Designing a nanobody against signal peptidase I

How can a binder cover oily side chains while also accommodating the charged ones around them? That is the problem at this site on signal peptidase I from Lachnotalea glycerini, where phenylalanines, leucines and isoleucines lie among lysines and aspartates.

Target sequence: MQDGRFDLDSSSAKDFMSFLFEKKKINKIKIIGKSMEPTIMKGEVVRFENDISNLKVGDIVLFFNKDHLTTHRICEIILNYNTKYYITRGDSENSGVEKIKEEIILGKVLL

Starting nanobody: EVQLVESGGGLVQAGGSLRLSCVASGIILRDHLIAWYRQPPGNERDWVATILDDDSRSADSVKGRFTVSRDNAKNTLYLQMNSLEPEDTATYYCWDLQENIWGQGTLVTVSS

Backbone model:
């Protein structure tokens, strides 16, 4: 399986995320995949908060993965000199692994 | 079933204008965050513009040239694109953040 990691640094994505946080009206999302089953079932509507200042291993995050929103659990936090990376994976057995930066994280899922 | 269907793409001369439509079904579009994205050939999707309530935002690359509007009676989101440049060539998509669903896209080709 090819590693699905990517780095979403475009100014357009950053502008969109800033728009969402500035408005703060969107705090629910429908889960369309099975990667977090059984923790979050396909079709379940979950709440999220935009404050990501204290993310920890075990937190569930919402991020933009290339061409769709992804909801996965932080399995590891890697600290390089000026760069923090989060290793994420879904709770289901067949979930892939991502290495992402904080700037594509839209929020922390509230269970 | 929620669906988003884009239309209005085509071939247009540089400096020209085009209006794209995104028709929604299965939702009341006004109640959702719907965004326009575009994917240039061989590149990743980039955000273009978003409308939420009465407020809108657009990417710097299209600021002043593209305008988002909504017709609630037709459950349709529009992207008015003016002063088109060859760099605007892309497949344009609309996206519902809350339903996490994309349309199939509409191709815009801007010739020099």

Every structure here is a prediction, and every statement about binding is inferred from those structures without any measurement. Numbering is sequential along each chain, with no antibody scheme. Residues belong to the binder unless called the target's. Each mutant is built on the best design so far and compared with it.

What does L52->R/S56->Q do in CDR2?

Result: The modelled interface deteriorates, and no reliable pose emerges. L52 lay against target F19 and K23, while S56 only grazed target F19. Arginine may be unwelcome near lysine, but the edits are not tested separately.

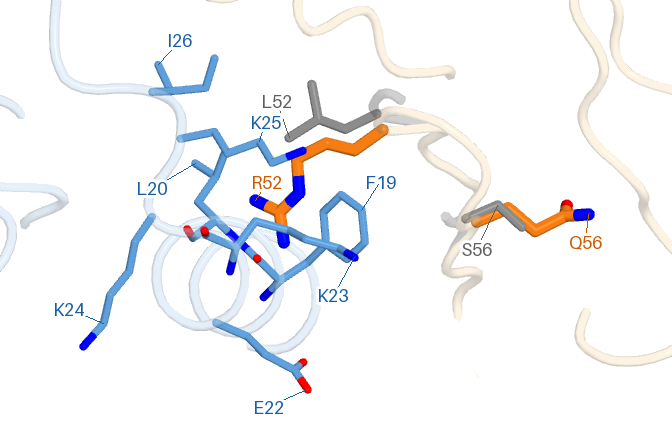
L52->R/S56->Q overlaid on the earlier pose near target F19 and K23, with old side chains gray, new ones orange and target residues blue. Each close-up shows one of several predicted models, with close polar atoms joined by dashes; the discussion ignores those that don't recur across predictions.

How does L33->I/T50->N/D53->A fare across CDR1 and CDR2?

Result: Predicted affinity decreases, and the binder's placement is uncertain. L33 and T50 both touched target F16, and D53 formed a salt bridge with target K25. Alanine cannot make that bridge, and the other edits may disturb the packing.

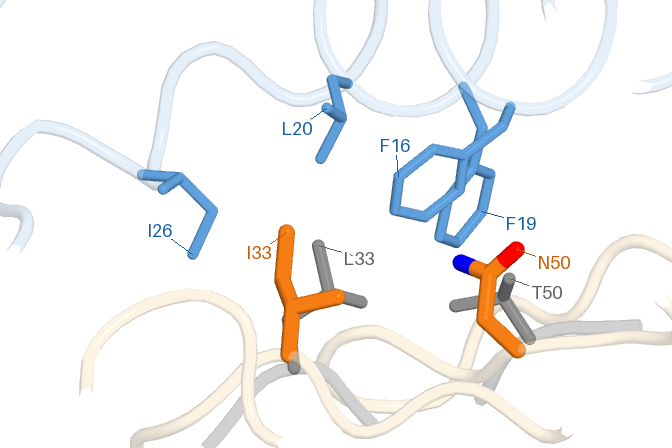
L33->I/T50->N near target F16, F19, L20 and I26.

What follows from N100->Q in CDR3?

Result: The modelled interface improves, and Q100 is carried forward. It keeps asparagine's contacts with target I32 and L69 and adds hydrogen bonds to the backbone of target K30 and L69. The extra methylene probably brings the amide within reach.

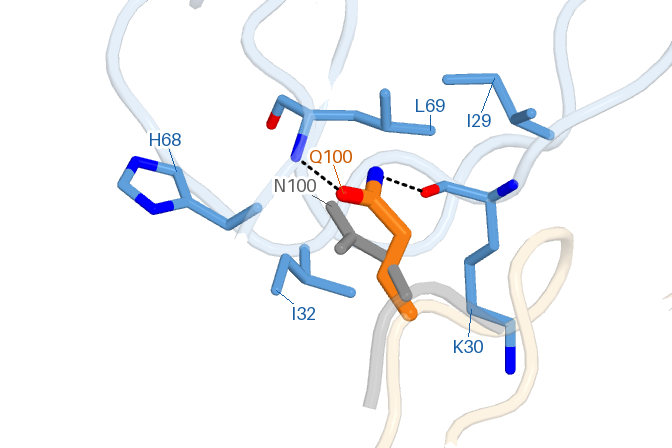
N100->Q near target K30, I32 and L69.

What about L52->Y/L97->F, in CDR2 and CDR3?

Result: Predicted affinity increases greatly, and both edits stay. L97 touched target I26 and L69; F97 also reaches target M17, F21, I29 and F48, apparently filling a hydrophobic pocket. Y52 keeps target I26 and trades target F19, K23 and K25 for K24. The gain belongs to the pair, and comes despite Q100 losing its bond to target K30.

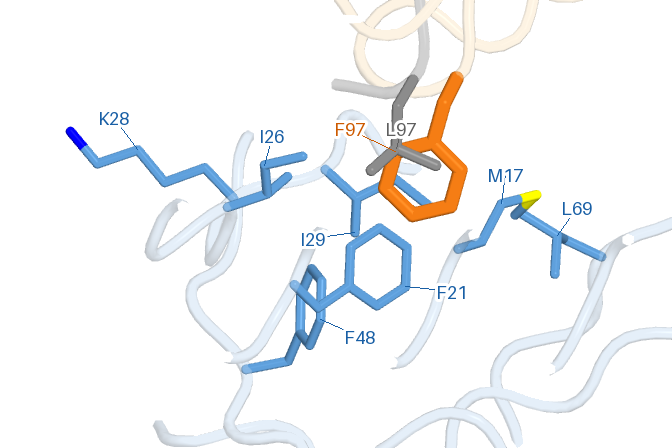
L97->F among target M17, F21, I29, F48 and L69.

How does the design respond to Y52->W/D55->Q/F97->L?

Result: The modelled interface deteriorates sharply. The pose shifts, putting W52 against target D15, F16 and F19, and L97 outside the pocket against target F16 and F64. Q55 loses aspartate's salt bridge to target K24. No single edit can be blamed for the move.

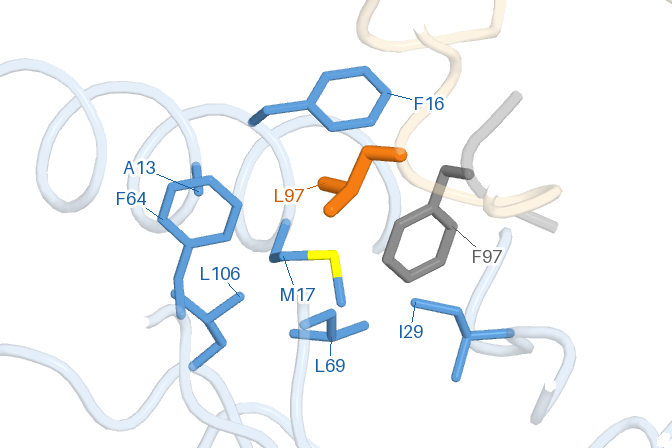
F97->L near target F16, F64 and L69.

What happens with D55->N/F97->R/E99->D?

Result: Predicted affinity decreases steeply, with no dependable pose. Arginine brings charge to a position surrounded by oily target residues, a likely cost. The other edits neutralize the partner of target K24 and shorten that of target K30.

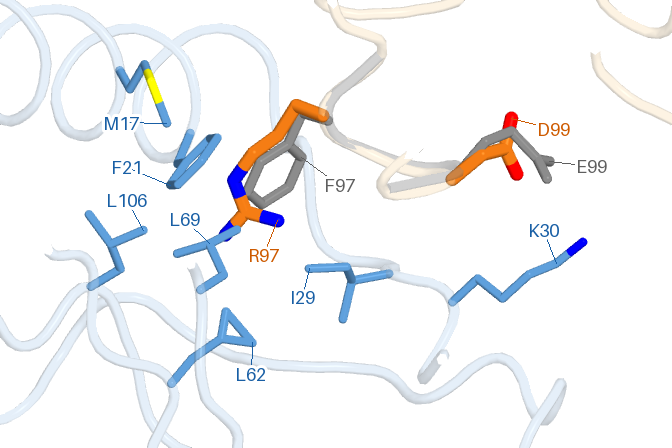
F97->R/E99->D overlaid on the earlier pose near target F21, K30 and L69.

What is the effect of T50->A/A59->V/E99->R?

Result: The modelled interface deteriorates greatly. A50 retains target F16 and adds F19, while position 59 moves from target D9 to S12. R99 only brushes target K30 and I32. Replacing E99's salt bridge to target K30 with a like charge is a plausible cause, though it is not isolated.

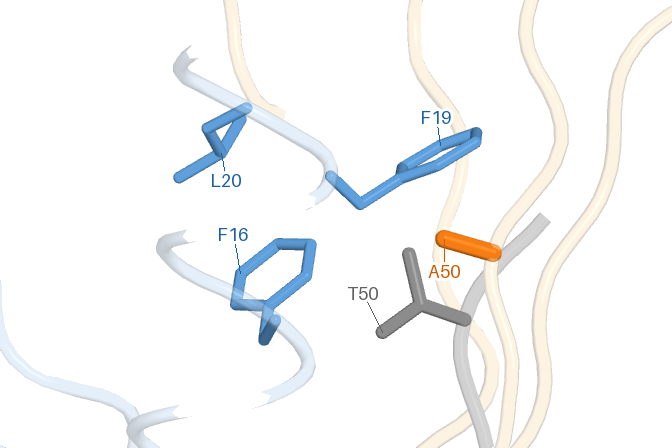
T50->A near target F16, F19 and L20.

How does L33->V/Y52->S compare?

Result: Predicted affinity decreases. L33 touched target M17, L20, F21 and I26, and Y52 touched target K24 and I26. Both replacements reach only target L20, and F97 loses target I26 too. The smaller side chains seem to leave this hydrophobic surface poorly covered.

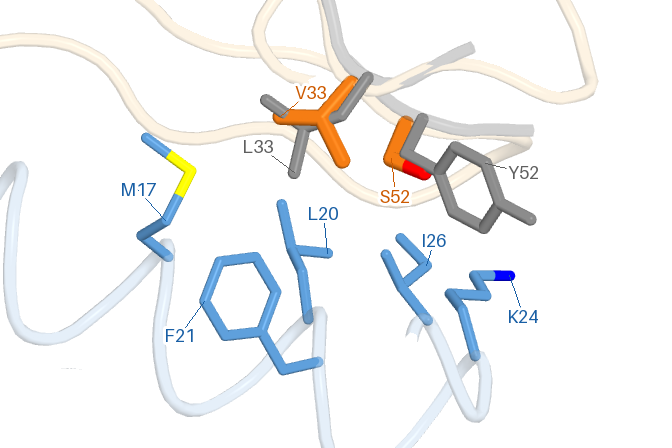
L33->V/Y52->S near target L20, F21, K24 and I26.

And L33->W on its own?

Result: A large decrease in predicted affinity follows, and the model finds no convincing pose. The space leucine occupies among target M17, L20, F21 and I26 may be too tight for an indole ring.

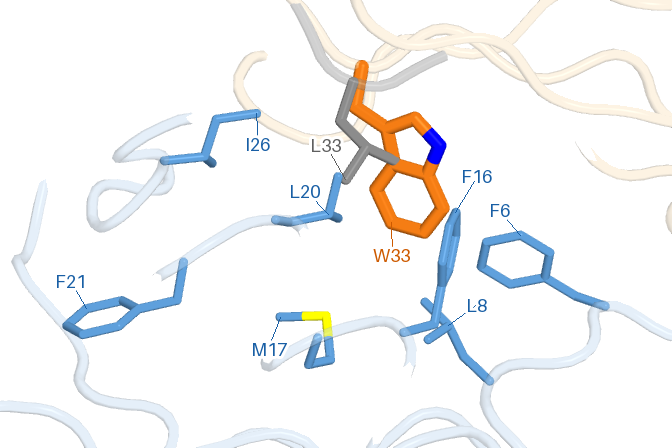
L33->W near target M17, L20, F21 and I26.

What does D55->Q do alone?

Result: Predicted affinity is essentially unchanged, so D55 stays. Glutamine keeps the contact with target L20 but loses the salt bridge to target K24. Neighboring D54 picks up that lysine, which may compensate.

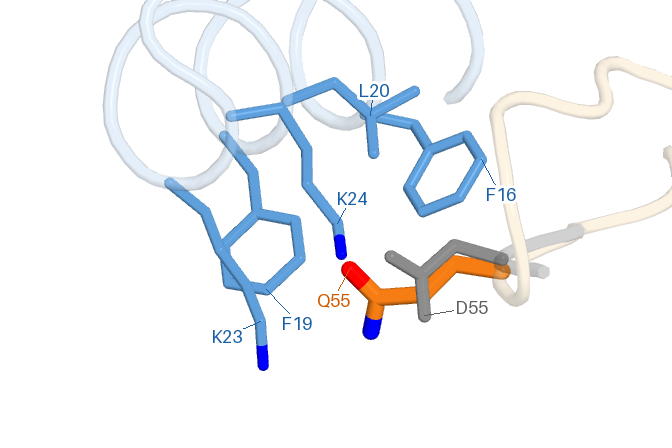
D55->Q near target L20, K23 and K24.

Where does T50->W/A59->R lead?

Result: The modelled interface deteriorates. W50 adds target M17 to its contact with target F16, and R59 turns a contact with target D9 into a salt bridge. Elsewhere, R45 loses its bridge to target D67. New contacts evidently do not guarantee a better overall fit.

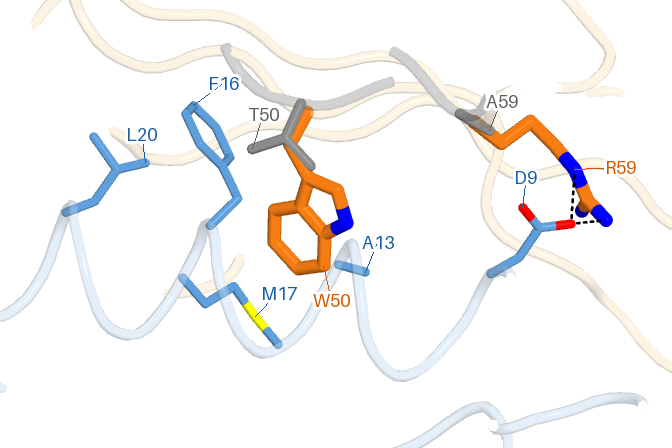
T50->W/A59->R near target D9, F16 and M17.

What comes of S58->Y/F97->L/Q100->N?

Result: Predicted affinity decreases sharply. Position 58 makes no lasting contact before or after. L97 holds only target F21 and L69, and N100 keeps target I32 but lets go of target I29 and L69. Thinner CDR3 packing is the likely explanation.

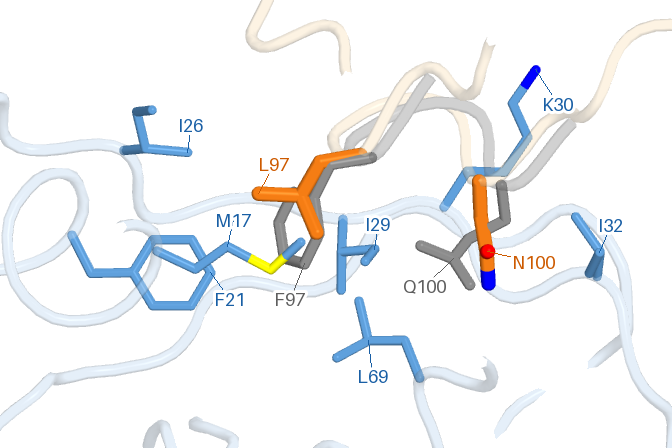
F97->L/Q100->N near target F21, I29, I32 and L69.

What does F97->L do by itself?

Result: The modelled interface deteriorates. Leucine keeps target I26 and L69 but loses target M17, F21, I29 and F48. This mutant isolates the value of F97 and suggests that a hydrophobic side chain also needs enough reach to fill the pocket.

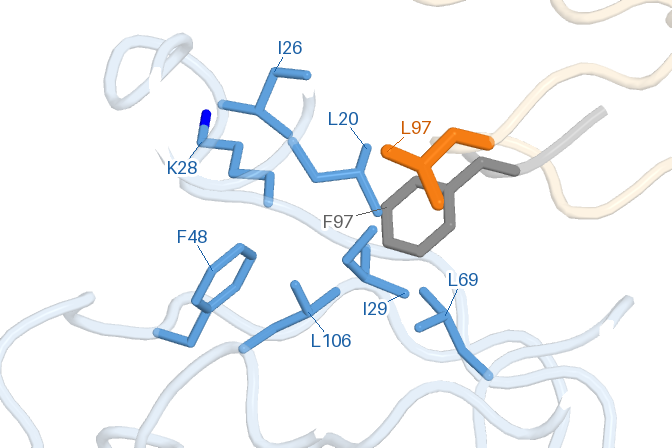
F97->L near target I26, I29, F48 and L69.

How does D55->E perform?

Result: Predicted affinity increases, and E55 is carried forward. It still rests on target L20, but its salt bridge moves from target K24 to K23, while D54 takes over target K24. Q55 had similar length without the charge and brought no gain, so pairing both lysines probably matters.

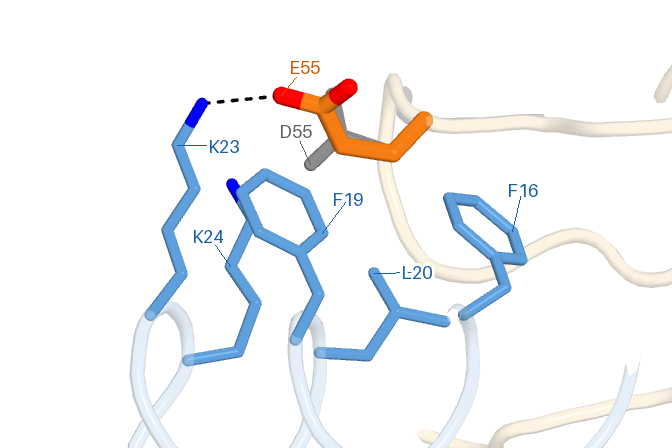
D55->E near target L20, K23 and K24.

What happens with Q98->G in CDR3?

Result: The modelled interface deteriorates. Both residues make the same backbone-to-backbone hydrogen bond with target K30, so the contacts do not explain the loss. Glycine may make the loop too flexible.

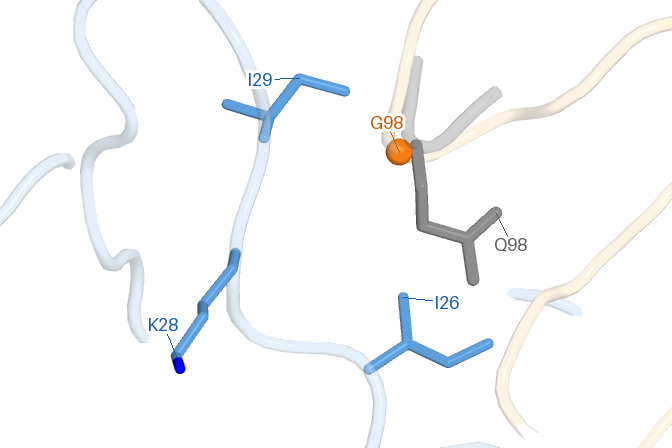
Q98->G near target I26, K28 and I29.

How does I34->M/D53->E/Q98->F fare?

Result: The modelled interface improves, and all three edits are kept. F98 preserves the backbone bond and now lies against target K28, I29, K30 and V45, a strand surface where lysine's hydrocarbon stems can support a ring. E53 adds packing to the existing salt bridge with target K24, and position 34 in CDR1 still makes no stable contact. Q100 regains its bond to target K30 and S61 bonds to target D9, while F97 loses target I26. The credit cannot be divided among the edits.

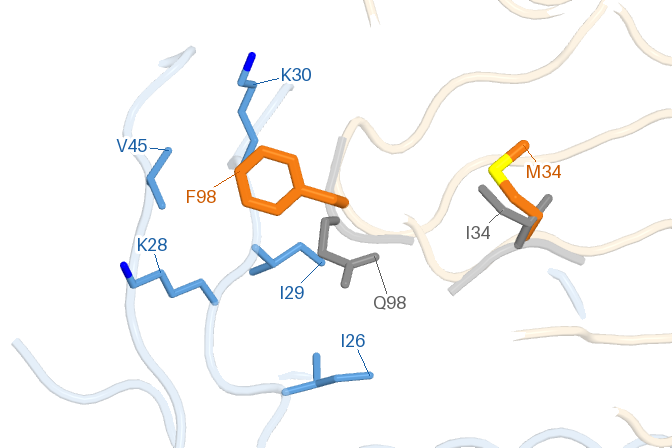
Q98->F/I34->M with target K28, I29, K30 and V45.

What is the outcome of F97->W?

Result: Predicted affinity decreases greatly. Tryptophan keeps the pocket contacts, adds target F6, L62 and L106, and bonds to the backbone of target K28. However, the pose shifts: Y37 and R45 lose target D67, and E44 loses its salt bridge to target K66. The larger ring seems to fit only at the expense of these framework contacts.

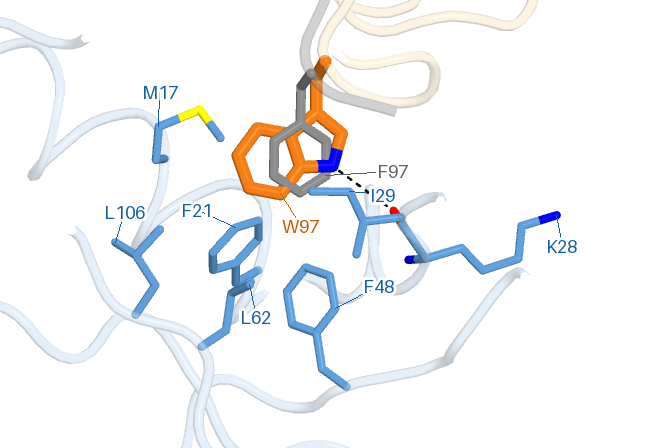
F97->W among target M17, F21, K28, F48, L62 and L106.

The best design overall carries I34->M/L52->Y/D53->E/D55->E/L97->F/Q98->F/N100->Q. Its modelled interface is confidently predicted and greatly improved over the start.

Final nanobody: EVQLVESGGGLVQAGGSLRLSCVASGIILRDHLMAWYRQPPGNERDWVATIYEDESRSADSVKGRFTVSRDNAKNTLYLQMNSLEPEDTATYYCWDFFEQIWGQGTLVTVSS

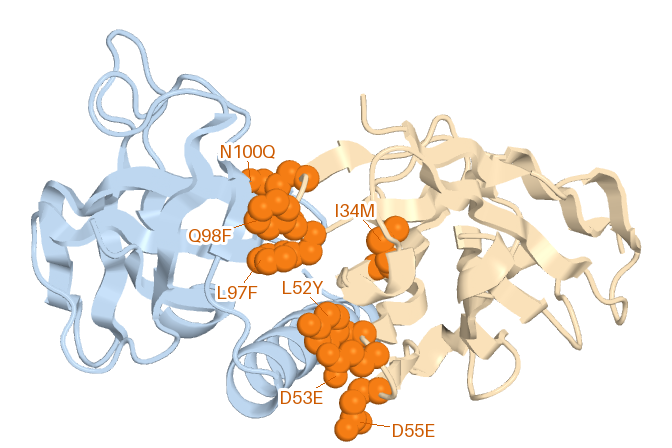
The final complex, with the target pale blue, the binder pale orange and side chains that differ from the start as orange spheres.

For this target, the predictions favor phenylalanine at binder position 97, in the pocket lined by target M17, F21, I29, F48 and L69. Beside it they favor Q100, which reaches the target backbone, and E99, which pairs with target K30. Aromatic F98 on the strand and Y52 against target L20, K24 and I26 also appear suitable, though both arrived with other edits.

Along the helix, the predictions favor a medium-sized L33 against target L20 and acidic residues at 53 to 55 facing target K23 and K24, particularly E55. Framework residues Y37, E44, R45 and W102 complete the interface around target F64, K66 and D67.

The predictions argue against tryptophan at 33 or 97, leucine at 97 and glycine at 98. Less certainly, since these edits came in combinations, they discourage shrinking 33 and 52 or placing arginine at 52, 97 or 99.